Nanobody variants against Mini-ribonuclease 3

The starting design was a nanobody that sat against a helical face of Mini-ribonuclease 3, with CDR1 across the middle of the site and CDR2 and CDR3 contributing from the sides. All structures and outcomes described here were computed, and none was measured in an experiment.

Target sequence: MNTTTLAYMGDAIYEAYVRAHLLRSGTTDTNRLHRAAVAYVRADAQAAAVRELLPSLPEEEQSLVRRARNKRSISKAKNADPVTYKWATAFEALIGYLFLAGKTEQMEEIITRAIQSTGGANGKKTGEESVSGPAGRLLSDQPRSDKGSG

Starting nanobody: QLQLQESGPGLVKPSETLSLTCTVSGGLVDLLFVYWSWIRQPPGKGLEWIGHIDYGERTKYNPSLENRVTISVDTSKNQFSLKLSSVTAADTAVYYCARSRIGQRNPLAFDYRGQGTLVTVSS

Co-folded model of the target and the binder:
Amino acid sequence: MNTTTLAYMGDAIYEAYVRAHLLRSGTTDTNRLHRAAVAYVRADAQAAAVRELLPSLPEEEQSLVRRARNKRSISKAKNADPVTYKWATAFEALIGYLFLAGKTEQMEEIITRAIQSTGGANGKKTGEESVSGPAGRLLSDQPRSDKGSG
Amino acid sequence: QLQLQESGPGLVKPSETLSLTCTVSGGLVDLLFVYWSWIRQPPGKGLEWIGHIDYGERTKYNPSLENRVTISVDTSKNQFSLKLSSVTAADTAVYYCARSRIGQRNPLAFDYRGQGTLVTVSS
């Protein structure tokens, strides 16, 4: 199983789910959608999500995540944190695998938890945050909650 | 793997509020892109959709019931609930909780349904 190819697919799939989530939460302005989506798809958000999820995954999927994380690659653009980039790639490889294996239920649970984890850190899953977290203006700006599913 | 289980009183007096809880196990009640639904089947009759709630807590109710129905979710307990106020004998039915996927070609297709619980409205 080529983990680089899986991460390539997983990047696209996760981005699509994030955008669909934001649209269904009521955000209709393209500039706001773009900015809000970045918070979810950036490497540190993905790395945090997969690190939290790893112990709960079946053994085969834990192995996939570790292989994808350990794949030799060069983090270039950000200088931010090569370890974070490797974990983010592993998250995307997991999503790509689950998609291609037809494990849609598990994939969507993982995506849900990842989105909630990012939303909680940025605002508004439960508890401490007001009804308007980092994405809160997005929810309050729109009557167009459903774009059409599909 | 995913299981839905209804719970609540099996007997409710007329004019009171019917209150049921659906416990979701093996899955997330706040899963993206699903509806969590309440359905009922009166004795000898077909299924009647009561309403649903989605992961954003947006609800939609059967117009014939909407002034009496509240569906809510409790993510901390992984549950969703039905309250139906001002019940009469006509509300006697087997009540089911169910899940459907948003974006299905057949929006009436439930992919999971509970075993059902009989609620009798009687003095």

Residues are numbered sequentially along each chain, without an antibody numbering scheme. In the binder's CDR1, Leu28 lay against target Glu109, Thr112 and Arg113, and Leu31 against target Glu108 and Glu109. Binder Leu32 touched target His21 and Thr112 and made a backbone hydrogen bond to the latter, while binder Phe33 covered target Tyr17, Ala20, His21 and Arg24.

Polar contacts surrounded this hydrophobic stretch. Binder Asp30 hydrogen-bonded to target Gln116, and binder Asp54 formed a salt bridge with target Arg24, on which binder Ile102 also rested. From CDR3, Arg99 paired with target Glu105, and Arg101 with target Glu105 and Glu108. Each variant was built on the current lead and compared with it, beginning with this design.

Variant 1. The change Tyr55→Met, in CDR2, underperformed the starting design by a wide margin in silico. The tyrosine had only grazed target His21 and Arg24, yet with methionine no reliable complex was predicted. Such light contacts did not explain so large a loss, although a flexible chain may have been a poor substitute for a flat, rigid ring.

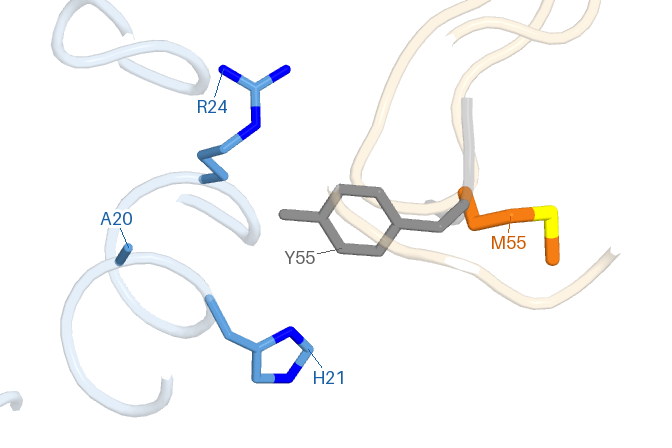
Tyr55→Met is laid onto the earlier pose, with the old side chain in gray, the new one in orange, and target Ala20, His21 and Arg24 in blue. In every panel, a dashed line is a polar contact in that particular model; the description keeps to bonds found in a majority of the models.

Variant 2. With Leu32→Gln in CDR1, the design underperformed badly. Leucine had rested on target His21 and Thr112, whereas the glutamine variant could not be placed with confidence. Glutamine can offer the same backbone hydrogen bond, so the likely problem was a polar amide in a spot suited to hydrocarbon.

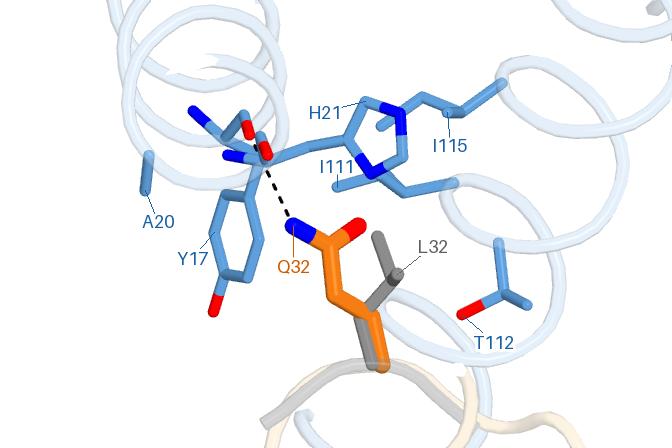
Leu32→Gln is shown among target Tyr17, His21, Ile111, Thr112 and Ile115.

Variant 3. Tyr55→Thr and Arg101→Gly, made together, heavily underperformed the current lead. The pair removed both the ring near target His21 and Arg24 and the CDR3 salt bridges to target Glu105 and Glu108, and no dependable pose remained. Either loss could have been responsible.

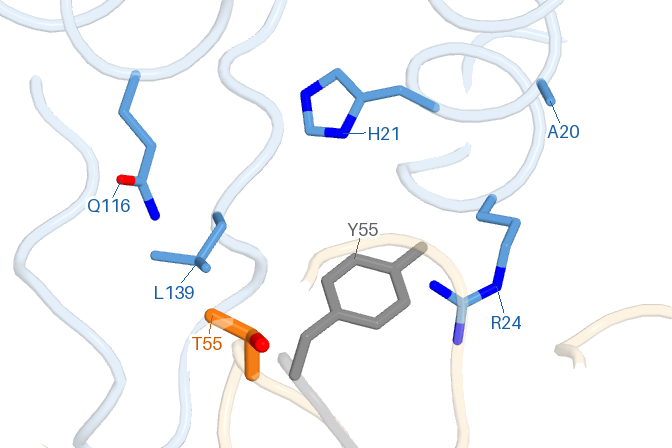
Tyr55→Thr is shown with target Ala20, His21 and Arg24.

Variant 4. Combining Leu31→Tyr in CDR1 with Arg58→Gln in CDR2 gave a design that underperformed sharply. Binder Leu31 had lain along target Glu108 and Glu109, while binder Arg58 had no lasting partner, and after the changes the binding mode was uncertain. Crowding by the larger tyrosine was plausible, but neither change was tried alone.

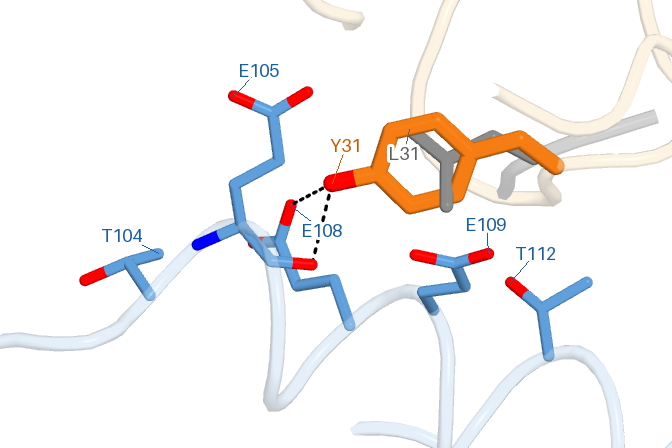
Leu31→Tyr appears beside target Glu105, Glu108, Glu109 and Thr112.

Variant 5. Phe33→Arg, in CDR1, greatly underperformed in silico. The phenyl ring had spanned target Tyr17, Ala20, His21 and Arg24, and arginine yielded no credible complex. A positive charge probably suited neither the nonpolar part of this patch nor the nearby target Arg24.

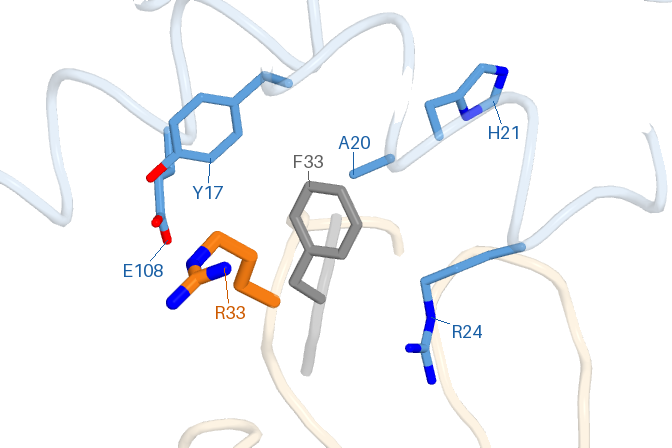
Phe33→Arg is drawn with target Tyr17, Ala20, His21 and Arg24.

Variant 6. Tyr55→Phe performed about level with the current lead and was not kept. The pose shifted, and the ring now brushed target Arg137 and Leu138 instead of His21 and Arg24. Binder Leu32 gained contact with target Ile115, while target Arg24 lost its contact with binder Phe33 and its salt bridge to binder Asp54. Set beside the methionine result, this suggested that the aromatic ring mattered more than its hydroxyl.

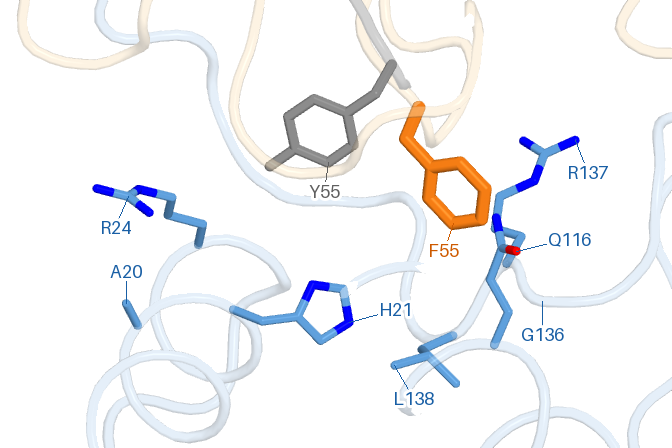
Tyr55→Phe is shown with target His21, Arg24, Arg137 and Leu138.

Variant 7. Phe33→Leu outperformed the starting design in silico and became the current lead. The smaller side chain kept target Tyr17 and Ala20 but gave up His21 and Arg24, and the nanobody settled differently. Binder Leu32 left target His21 and reached Tyr17 and Ile111, while binder Tyr55 gained a hydrogen bond to target His21. Trimming the side chain while keeping it hydrophobic seemed to let its neighbours fit better.

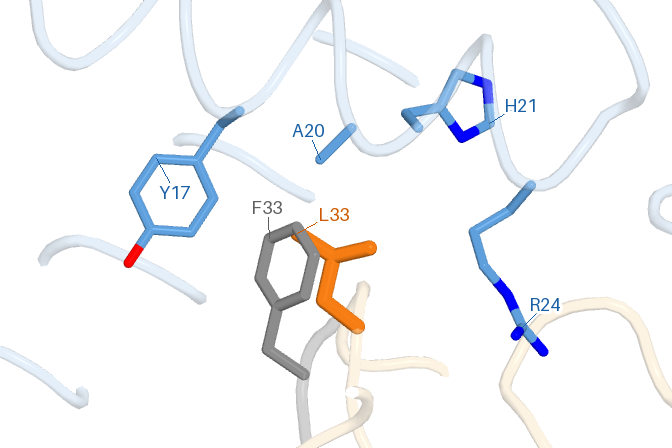
Phe33→Leu is seen with target Tyr17, Ala20, His21 and Arg24.

Variant 8. A design carrying Arg58→Trp and Ile102→Asp underperformed the current lead severely. Binder Arg58 had held no consistent contact, and Ile102 in CDR3 had leaned on target Arg24. Although aspartate could in principle pair with that arginine, no trustworthy pose emerged. This variant could not distinguish the effect of the bulky indole from that of the new charge.

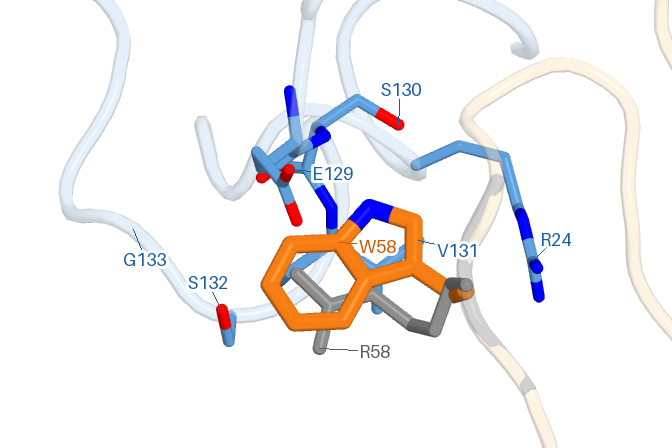
Arg58→Trp is laid onto the earlier pose, with target Arg24 and Glu129 through Gly133.

Variant 9. The CDR3 change Arg99→Lys underperformed by a large margin. Arginine had formed a salt bridge with target Glu105, and lysine, despite keeping the charge, left the complex poorly defined. The position apparently needed the longer reach or broader hydrogen bonding of the guanidinium group.

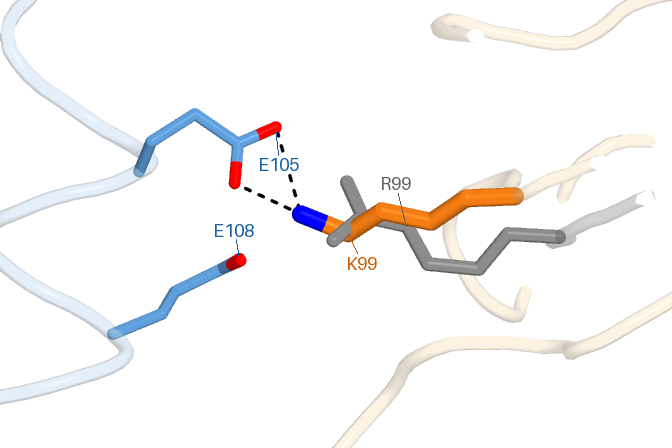
Arg99→Lys is shown with target Glu105 and Glu108.

Variant 10. Together, Gly56→Leu and Ile102→Val far outperformed the current lead in silico, and both were carried forward. Where glycine had made no stable contact, Leu56 in CDR2 now lay against target Arg24 and Ser25. Binder Val102 touched target Arg24 as isoleucine had, and binder Leu32 added target Glu108. The new hydrophobic surface at position 56 was an appealing explanation, but the two changes were not separated.

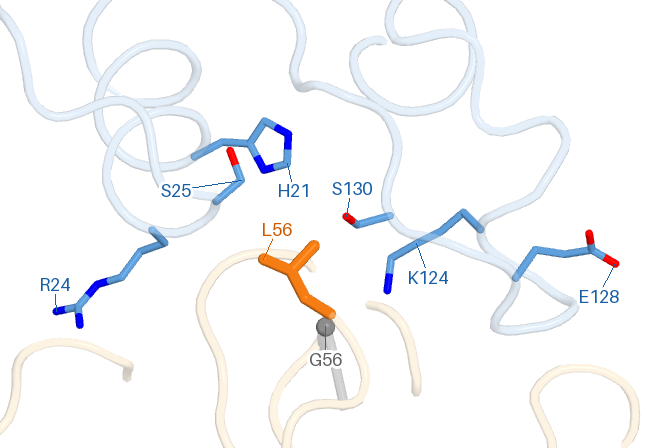
Gly56→Leu appears with target His21, Arg24 and Ser25.

Variant 11. Val102→Asp left performance essentially unchanged, so valine stayed. The aspartate made no persistent contact with target Arg24, which instead gained a contact with binder Leu33. Packing from position 102 therefore looked dispensable here. That cast suspicion on the tryptophan in variant 8, though the two variants came from different leads.

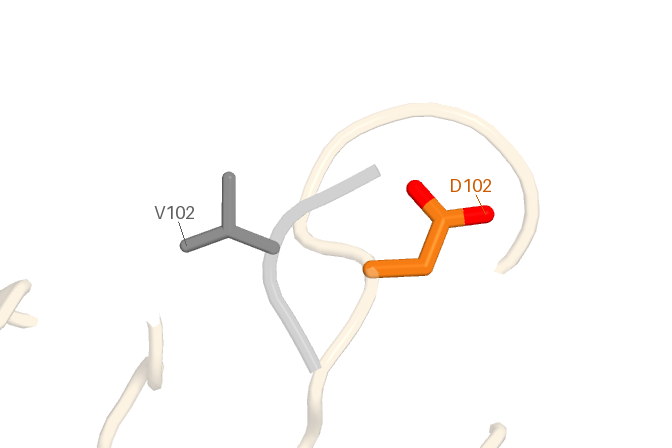
Val102→Asp is shown with the old binder laid onto the new pose.

Variant 12. With Leu56→Phe, the nanobody strongly underperformed. Leucine had fitted against target Arg24 and Ser25, but phenylalanine gave no convincing placement. Both are hydrophobic, so the wider, stiffer ring was probably the wrong shape for the space.

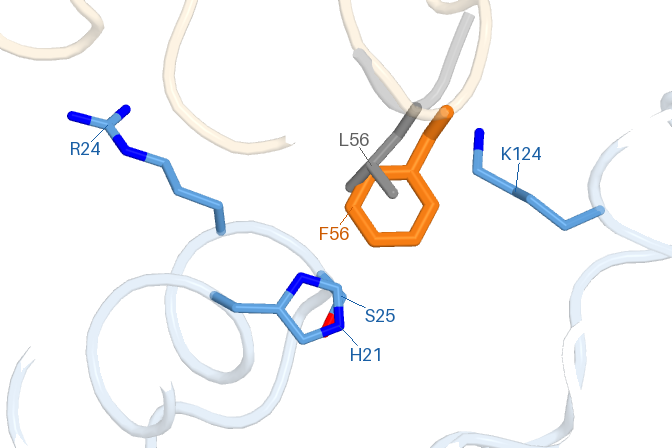
Leu56→Phe is laid onto the earlier pose beside target His21, Arg24 and Ser25.

Variant 13. Glu57→Leu, in CDR2, outperformed the current lead in silico and was retained. Neither side chain made a sustained contact with the target, so the contacts did not explain the gain. Removing a negative charge or altering the loop's preferred shape may have helped indirectly.

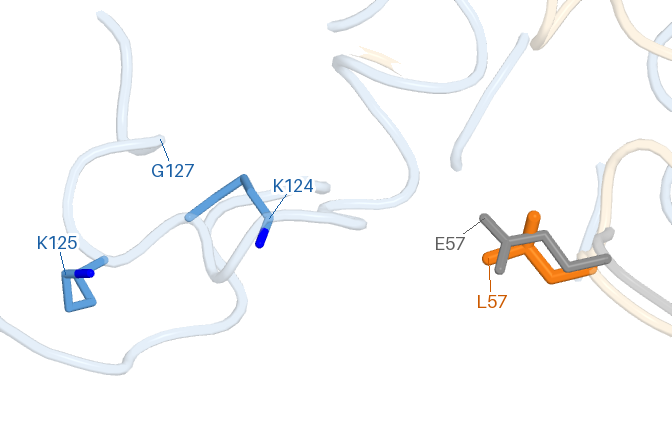
Glu57→Leu is drawn with target Lys124, Lys125 and Gly127.

Variant 14. The change Tyr55→Gly underperformed drastically. In the current lead, this tyrosine hydrogen-bonded to target His21 and lay against both His21 and Arg24. With glycine the prediction found no secure pose, presumably because those contacts were gone and the loop was more flexible.

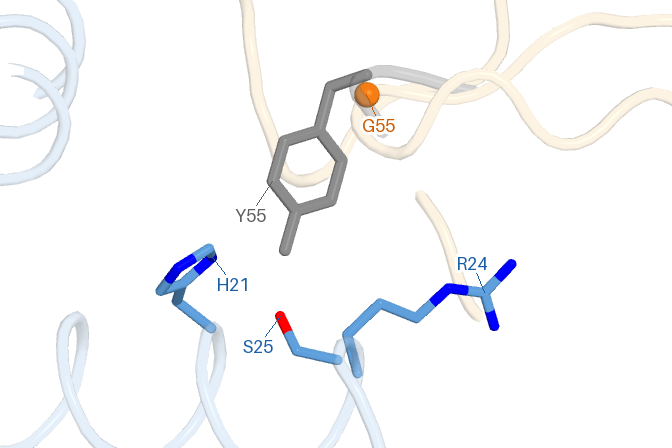
Tyr55→Gly is laid onto the earlier pose with target His21, Arg24 and Ser25.

Variant 15. Pairing Gly26→Lys in CDR1 with Tyr55→Ser produced a design that greatly underperformed. Binder position 26 skimmed target Glu109 both before and after, whereas Ser55 kept none of the tyrosine's contacts. The pose moved, and binder Leu32 traded target Tyr17, Glu108 and Ile111 for His21 and Ile115. Loss of the ring would fit the other results at position 55, although a cost from the lysine could not be excluded.

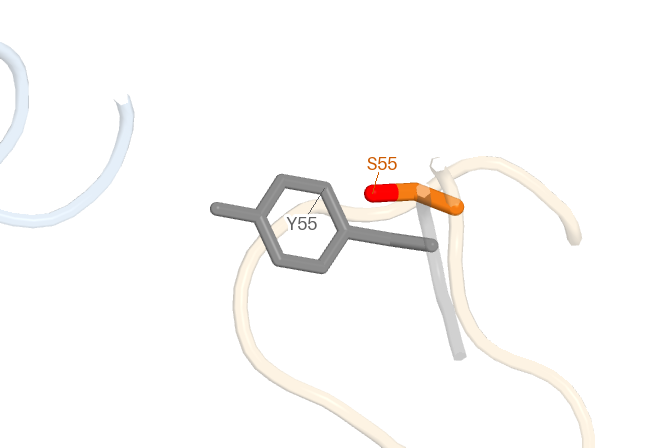
Tyr55→Ser is shown with the old binder laid onto the new pose.

Variant 16. Asp30→Thr with Arg101→His underperformed the current lead by a long way in silico. Binder Thr30 kept the hydrogen bond to target Gln116 but lacked the salt bridge that aspartate had by then formed with target Arg113. Binder His101 only grazed target Glu108, where arginine had bridged to both Glu105 and Glu108, and binder Leu32 also lost target Glu108. The missing charge pairs probably explained the drop, though the share of each change was unknown.

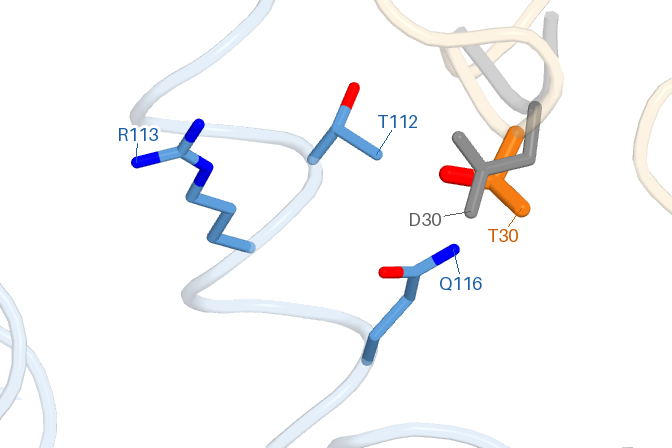
Asp30→Thr appears with target Thr112, Arg113 and Gln116.

The best design overall was variant 13, which carried Phe33→Leu, Gly56→Leu, Glu57→Leu and Ile102→Val. It far outperformed the starting design in silico, and its interface was predicted with confidence.

Final nanobody: QLQLQESGPGLVKPSETLSLTCTVSGGLVDLLLVYWSWIRQPPGKGLEWIGHIDYLLRTKYNPSLENRVTISVDTSKNQFSLKLSSVTAADTAVYYCARSRVGQRNPLAFDYRGQGTLVTVSS

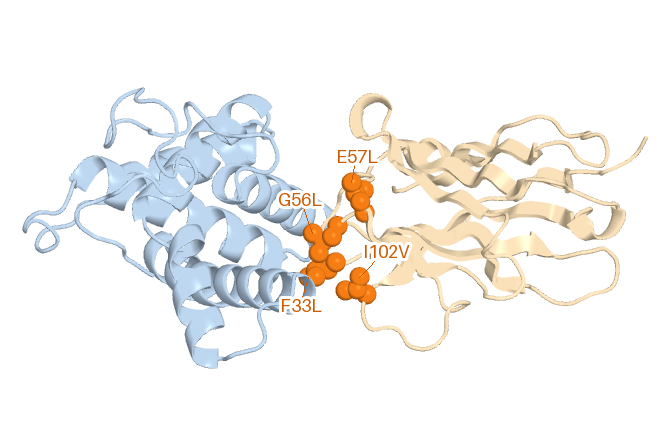
The whole final complex is shown with the target in pale blue, the binder in pale orange, and the side chains that differ from the start as orange spheres.

Against this target, the predictions favored a hydrophobic CDR1 centre, with leucines at binder positions 28, 31, 32 and 33 covering the helical surface around target Tyr17, Ala20 and Glu108 through Arg113. Leucine did better than phenylalanine at position 33. In CDR2, they favored an aromatic ring at 55, where tyrosine could hydrogen-bond to target His21, and a leucine at 56 against target Arg24 and Ser25. Leucine also beat glutamate at 57, for no evident contact reason. Target Arg24 made further hydrogen bonds with binder Tyr35 and, through its backbone, with binder Arg58, despite the closeness of their like charges. Binder position 102 accepted either valine or aspartate once Leu56 was present.

Around that centre, the predictions favored complementary charges: arginines at binder positions 99 and 101 for the acidic patch of target Glu105 and Glu108, and aspartate at 30 for target Arg113, although positions 30 and 101 were only changed in combinations. For predicted binding, the changes to avoid were a polar or charged side chain at 32 or 33, loss of the ring at 55, a bulky ring at 56, and lysine in place of arginine at 99.